# Editing a nanobody against a helix-destabilizing protein

The target was the helix-destabilizing protein from Gammaproteobacteria.

Target sequence: MIRALVTGTLHNDPQARTSQNGKPFTTGKLKADATENGIVWVSLIGFQETGERLAALKAGQAISISGRAKLTAWLDKAGDPQAGLDVVIDELVTLRPKPKPKTEPAQAGFDDELTI

Starting nanobody, numbered sequentially along the chain: EVQLVESGGGLVQPGGSLRLSCAASGFIPGLSFSYWVRQAPGKGLEWVSEIFPFDYTTKYPQSVRGRFTISRDNAKNTLYLQMNSLRPEDTAVYYCAKWVFSPEPGDDDDTIYVRGQGTLVTVSS

Modelled complex:
């Protein structure tokens, strides 16, 4: 088993979903800057409380996550090999103040209440 | 592109057994949920098994628990459904399905749902 701790920024808004047996989960994509090694893409999945916390976040927010990880590999559209991580998160921390929407005061159904 | 093709359906007597196969093609990252679902004539879709990502734990509804077993062969990129003690109520089109998390970043949704075209199972005397 591999466990990973990764810091990065959310590439898109996380998506709350329901499995075919009715189990809720959340997916996300984290952009991790590996400096000279370029960008590492990290696919996130969260369950239960961790999944709810992920679902409340927005694209561009900086977070740190940890959990069980697997390496992934694929060929991109140009046929070049790429590598990334798949992580089932069990811990999530926001790293700095999120951008505040100009038209939305803090609401539980928006991202403001879920910033740590 | 991810494609799923089911096979192994057919006519079987009550109490009999069948093994369904689902061949996956295209590149699939390791983080996915895999399922068997079925649709009886005139009914909606019903899930009948699920394999979770990472630990590969399995789940079943009470209607099939103890009779159906989902499994996978990673070397062949193939999902199976072993169906034992079949009943007339099990007559349906059986589909395999996956939630697949694309490793490449996309414009919107990096997660796609893929379902095959199905295989017919008829349980009748």
């Amino acid at each position: 088993m591999i466990r990973a701790l990764v810091t990065g920024t959310l590439h898109n808004d996380p998506q709350a979903r329901t499995s075919q047996n009715g189990k809720p989960f959340t997916t996300g994509k984290l952009k991790a800057d590996a400096t000279e090694n370029g960008i590492v893409w990290v696919s996130l999945i969260g369950f239960q409380e961790t999944g709810e916390r992920l679902a409340a976040l927005k694209a561009g927010q900086a977070i740190s996550i940890s959990g069980r990880a697997k390496l992934t590999a694929w060929l991109d559209k140009a046929g070049d090999p790429q590598a990334g991580l798949d992580v089932v998160i069990d811990e999530l921390v926001t790293l700095r103040p999120k951008p505040k929407p100009k038209t939305e005061p803090a609401q539980a159904g928006f991202d403001d209440e879920l910033t740590i | 592109e991810v494609q799923l093709v089911e096979s192994g359906g057919g006519l079987v007597q009550p109490g009999g057994s069948l093994r369904l196969s689902c061949a996956a093609s295209g590149f699939i990252p390791g983080l996915s949920f895999s399922y068997w679902v079925r649709q009886a004539p005139g009914k909606g879709l019903e899930w009948v098994s699920e394999i979770f990502p990472f630990d590969y734990t399995t789940k079943y509804p009470q209607s099939v628990r103890g009779r159906f077993t989902i499994s996978r062969d990673n070397a062949k990129n193939t999902l199976y459904l072993q169906m034992n003690s079949l009943r007339p109520e099990d007559t349906a089109v059986y589909y395999c399905a996956k939630w697949v998390f694309s490793p490449e970043p996309g414009d919107d949704d990096d997660t796609i749902y893929v379902r095959g075209q199905g295989t017919l199972v008829t349980v009748s005397s």

Every structure and binding outcome described here was computed rather than measured.

Step 1. The edit L31->Q replaced a CDR1 leucine that lay against target I45 and D86, with a backbone hydrogen bond to D86. What it produced was weaker predicted binding, so the starting design remained the current lead. The variant could not be placed reliably on the target. A polar amide may have been a poor neighbour for the hydrophobic target I45.

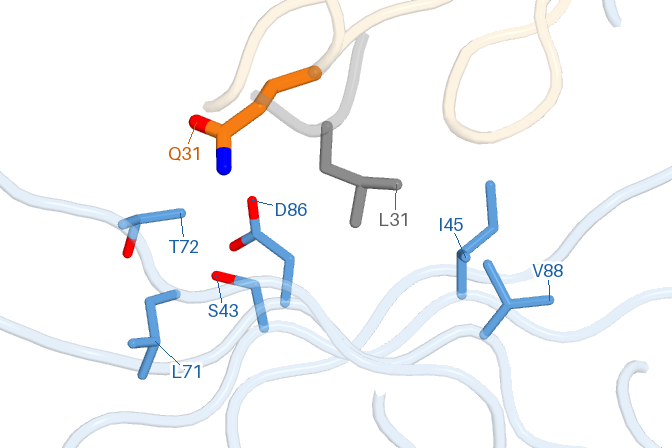
L31->Q laid onto the earlier pose near target I45, D86 and V88, with the old side chain gray, the new one orange and target residues blue. In every panel, a dashed line is a polar contact in that particular model; the text follows the consensus of the predictions, so the two can differ.

Step 2. E104->S and T111->Y came together in CDR3. Binder E104 had hydrogen-bonded to target W74 and touched D76, while binder T111 rested on target R17. Relative to the current lead, predicted affinity was about the same, and neither edit was kept. The serine made no lasting contact, whereas the tyrosine reached target R17, F25, T27 and I45 and formed a backbone hydrogen bond to R17. A gain at one site may have offset a loss at the other.

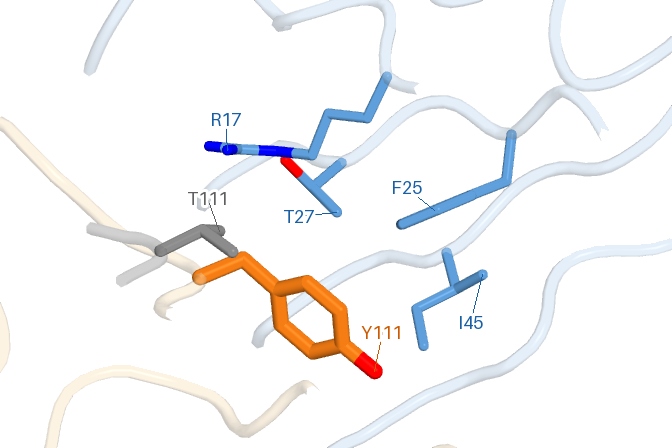
T111->Y beside target R17, F25, T27 and I45.

Step 3. P105->W replaced a CDR3 proline that sat against target H11 and W41. When it was introduced, the prediction showed far looser binding, and the lead stood. No dependable pose emerged. The bulky indole may not have fitted, or the loop may have needed proline's restricted backbone.

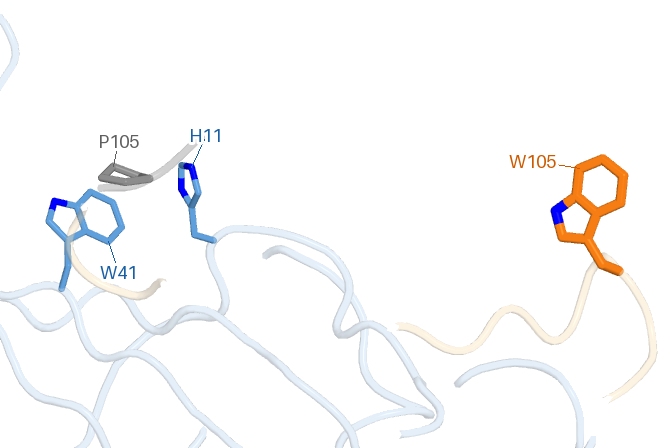
P105->W laid onto the earlier pose near target H11 and W41.

Step 4. E50->Y changed a CDR2 glutamate that hydrogen-bonded to target N21. The result was weaker computed binding, and the edit was dropped. The variant's placement was uncertain, but a large aromatic ring plausibly suited this polar target loop less well than a carboxylate did.

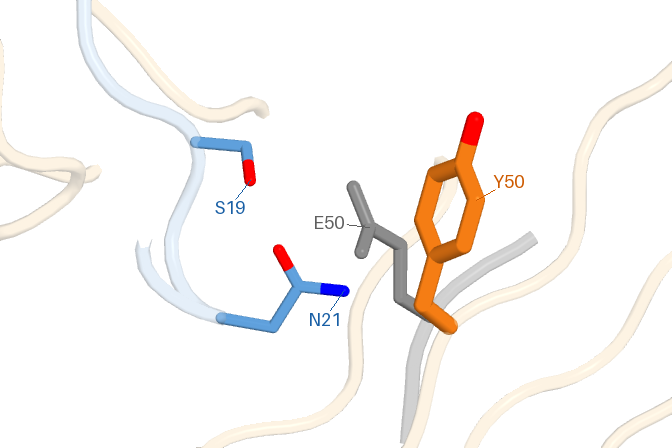
E50->Y laid onto the earlier pose near target S19 and N21.

Step 5. L31->Y and P103->S altered the leucine beside target I45 and D86 and a CDR3 proline resting on target W74. Compared with the current lead, expected affinity was lowered, and both edits were set aside. With no trustworthy pose, contacts could not explain the loss. Crowding by the tyrosine or a more flexible CDR3 could each have contributed.

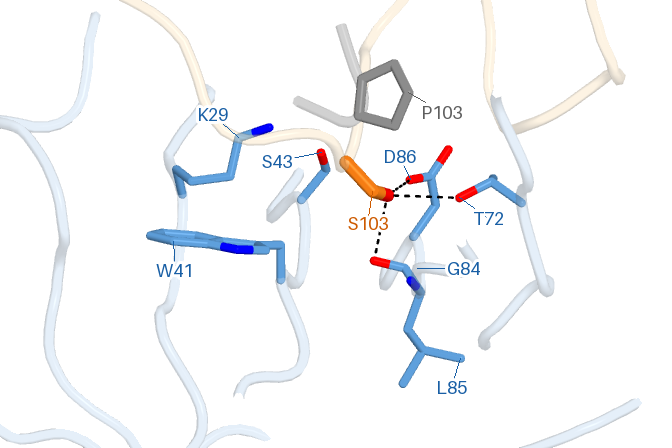
P103->S with target K29, W41, S43, T72 and D86.

Step 6. L31->I and P105->G changed the same leucine by target I45 and D86, along with the proline on target H11 and W41. Once they were introduced, modelled binding was looser, so the lead was unchanged. The complex had no well-defined arrangement. Glycine frees a backbone that proline restrains, which may have mattered, but this step alone could not separate the edits.

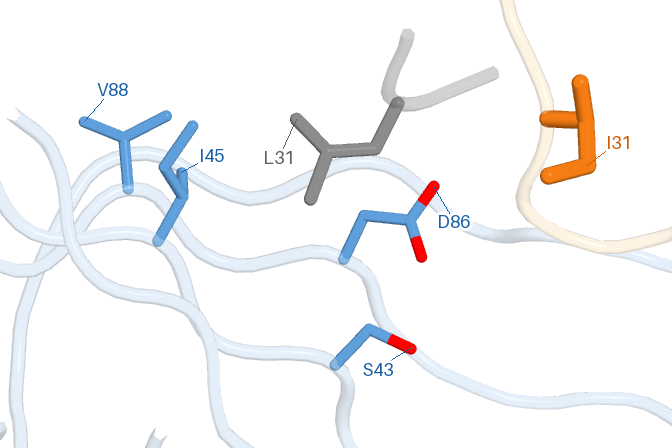
L31->I laid onto the earlier pose near target S43, I45, D86 and V88.

Step 7. F101->Y and E104->V were paired in CDR3. The phenylalanine had touched target F25, T27 and I45, and the glutamate had met target W74 and D76. What the pair produced was far tighter predicted binding, and this variant became the current lead. Binder Y101 lay along target T27, G28, K29, S43 and I45, hydrogen-bonding to K29 and the backbone of G28. Binder V104 stayed against target W74 without the former hydrogen bond, and binder L31 now also reached target V87 and V88. The added hydroxyl probably anchored the ring to the target strand, while valine offered the tryptophan a nonpolar surface, although neither edit was tested alone.

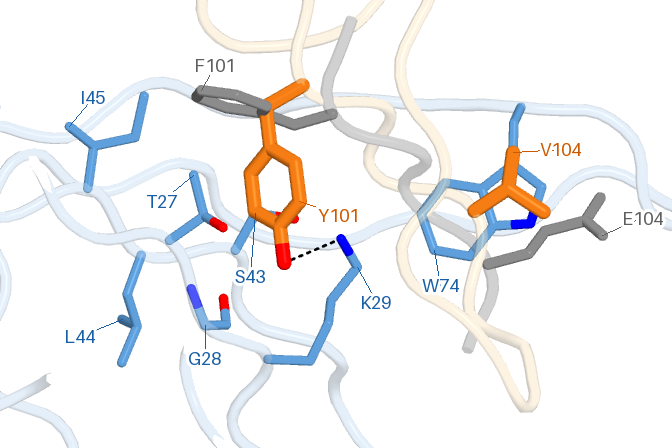
F101->Y and E104->V with target T27, G28, K29, S43, I45 and W74.

Step 8. W99->D replaced a CDR3 tryptophan lying against target R17 and F25. Relative to the current lead, computed affinity fell sharply, and the edit was rejected. The aspartate hydrogen-bonded to target Q20 instead, and binder Y101 lost its bond to target G28. A small charged group apparently could not replace a broad ring covering arginine and phenylalanine.

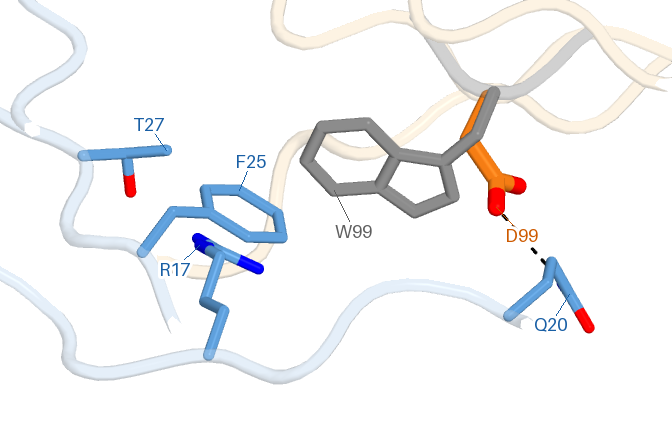
W99->D with target R17, Q20, F25 and T27.

Step 9. L31->K changed the leucine that now touched target I45, D86, V87 and V88. With lysine introduced, predicted binding was much looser, and the lead was retained. No reliable pose was found. Despite the nearby acidic target D86, this largely hydrophobic patch probably accommodated a charge poorly.

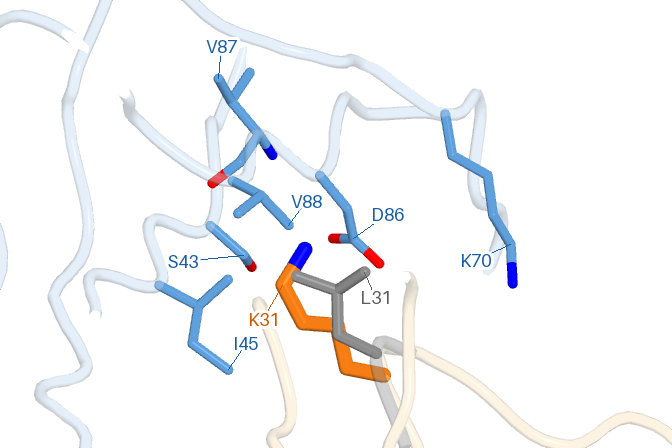
L31->K with target I45, K70, D86, V87 and V88.

Step 10. Y56->F and P103->Y replaced a CDR2 tyrosine touching target V88 and the proline against target T72 and W74. Together they produced much weaker modelled binding, and neither was carried forward. Binder F56 met target F47, while binder Y103 only grazed target K29 and W74. Binder L31 also lost target V87 and V88. Losing the proline's close fit may have shifted the interface, though removing the hydroxyl at binder position 56 could also have cost something.

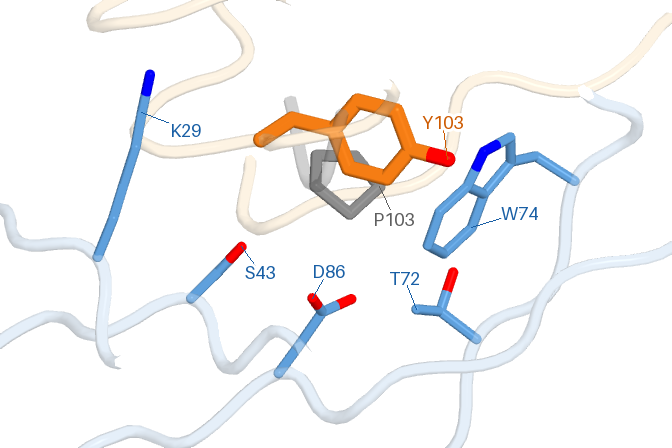
P103->Y with target K29, T72 and W74.

Step 11. P105->S changed the proline that now sat against target W41 and W74. Against the current lead, expected affinity was greatly lowered, so proline stayed. The variant could not be positioned with confidence. Since a small replacement had now fared poorly as well as a large one, proline's ring shape and stiffness seemed more important than size alone.

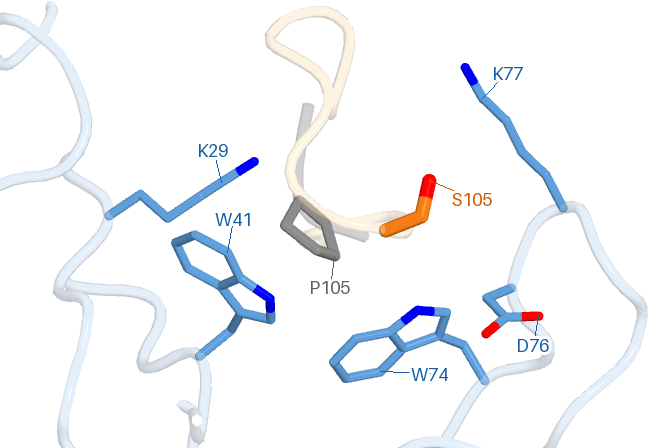
P105->S with target K29, W41, W74 and D76.

Step 12. L31->F and V104->S replaced the leucine on target I45, D86, V87 and V88 and the valine on target W74. When both were introduced, computed binding was far looser, and the lead held. The phenylalanine gained target S43 and L44 but lost V88. The serine traded contact with target W74 for a backbone hydrogen bond to target K29, and binder Y101 lost its bond to target G28. Extra bulk in CDR1 or lost nonpolar contact in CDR3 could have been responsible.

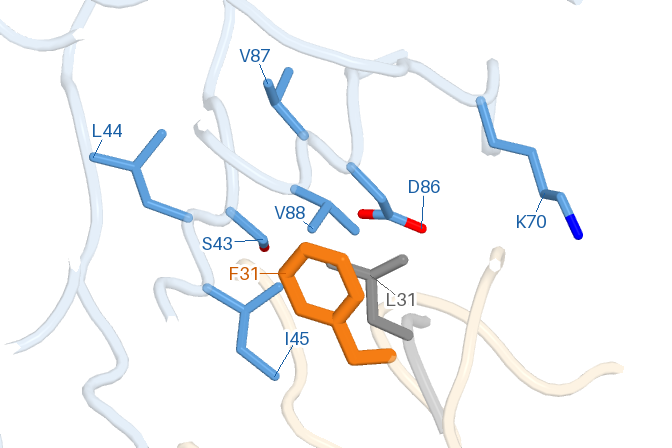
L31->F with target S43, L44, I45, D86, V87 and V88.

Step 13. F33->M replaced a CDR1 phenylalanine touching target S19, F25 and F47. What followed was far weaker predicted binding, and the edit was discarded. Methionine still reached both target rings, but hydrogen bonds from binder G30 to target K70 and from binder E50 to target S19 disappeared. A flexible chain probably supported this aromatic cluster less well than a flat ring.

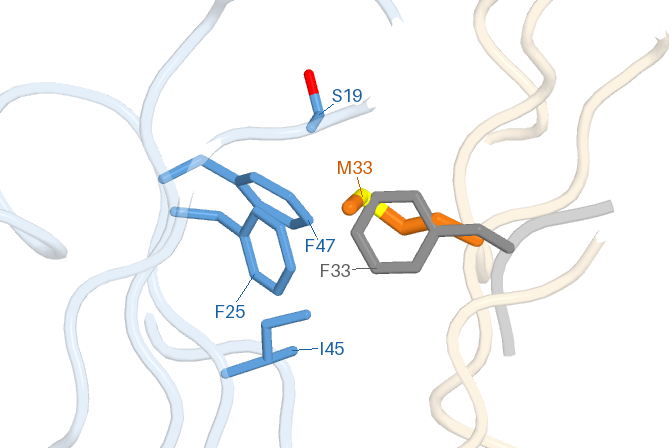
F33->M with target S19, F25, I45 and F47.

Step 14. L31->I, this time alone, changed the leucine against target I45, D86, V87 and V88. Relative to the current lead, predicted affinity was raised, and the variant became the new lead. Isoleucine touched target S43, I45 and D86, and binder F33 and F54 both gained contact with target I45, although binder Y101 lost it. Branching nearer the backbone may have let these hydrophobic residues settle together. In hindsight, P105->G was the likelier liability in step 6, though the surrounding sequence had differed.

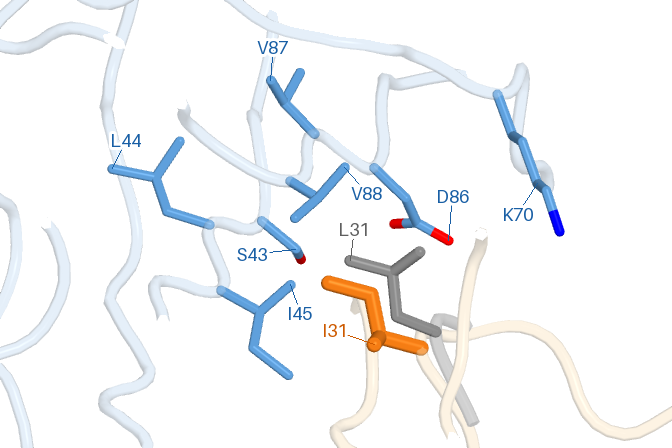
L31->I with target S43, I45, D86, V87 and V88.

Step 15. F33->L and W99->F replaced the phenylalanine on target F25, I45 and F47 and the tryptophan on target R17 and F25. With these introduced, modelled binding was much looser, and neither was kept. Both new residues retained the old partners, and binder F99 added target T27, so their own contacts did not explain the drop. Smaller side chains may have filled the space less completely, and elsewhere hydrogen bonds to target Q20 and K70 were lost.

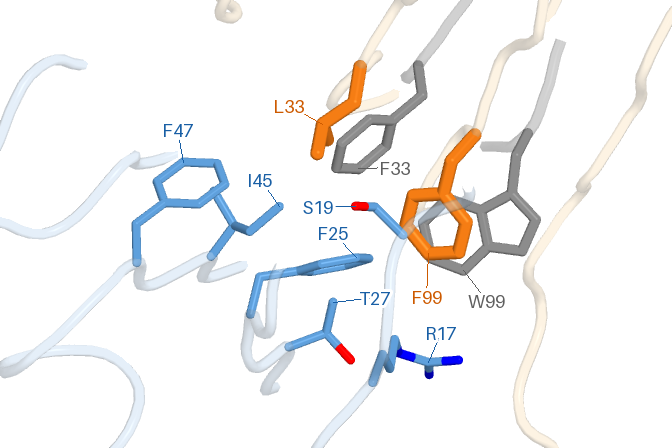
F33->L and W99->F with target R17, F25, T27, I45 and F47.

Step 16. D55->Y changed a CDR2 aspartate that only brushed target R68. It produced essentially unaltered predicted binding, and the lead stayed. The tyrosine lay against target R68 and V88, but binder E50 lost its bond to target Q20 and binder F54 left target I45. The gains and losses seemingly balanced.

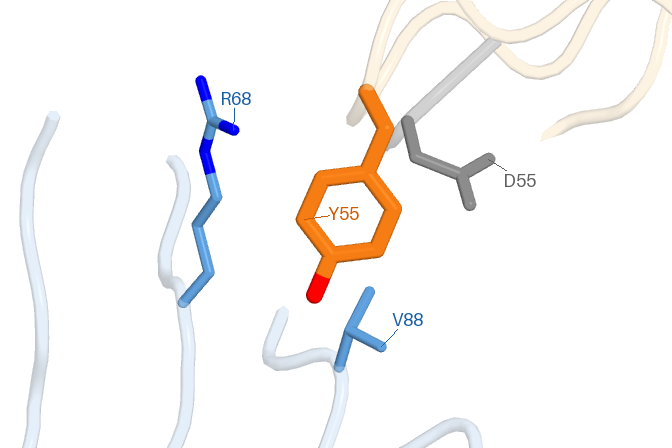
D55->Y with target R68 and V88.

The best design overall came from step 14 and carried L31->I, F101->Y and E104->V. It was predicted to bind far more tightly than the start, with a confidently modelled interface.

Final sequence: EVQLVESGGGLVQPGGSLRLSCAASGFIPGISFSYWVRQAPGKGLEWVSEIFPFDYTTKYPQSVRGRFTISRDNAKNTLYLQMNSLRPEDTAVYYCAKWVYSPVPGDDDDTIYVRGQGTLVTVSS

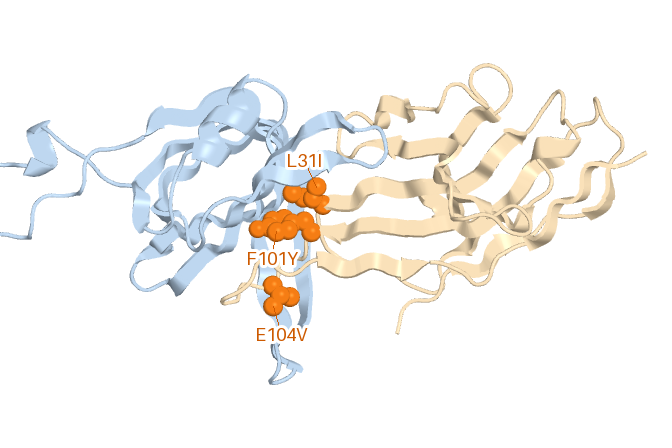
The whole final complex, with the target pale blue, the binder pale orange and the side chains that differ from the start as orange spheres.

For this target, the predictions favored closely fitted nonpolar side chains across its strands. In the binder's CDR1, that meant a branched aliphatic residue at 31, preferably isoleucine, against target I45, and phenylalanine at 33 against target F25 and F47. In CDR3, it meant tryptophan at 99 over target R17 and F25, and proline at 105 against target W41 and W74. The largest predicted gain came jointly from binder Y101, bonded to the backbone of target G28, and binder V104, resting on target W74.

The predictions also favored keeping binder E50 beside the target's polar S19 to N21 loop. Binder Y56 and P103 were changed only in paired edits, and the broadly contacting binder F54 was never varied, so their individual needs remained open. The changes to avoid were polar or charged residues at binder position 31, smaller replacements at 33 and 99, and loss of the proline at 105. Extra contacts alone, as with tyrosine at binder position 55, did not ensure tighter predicted binding.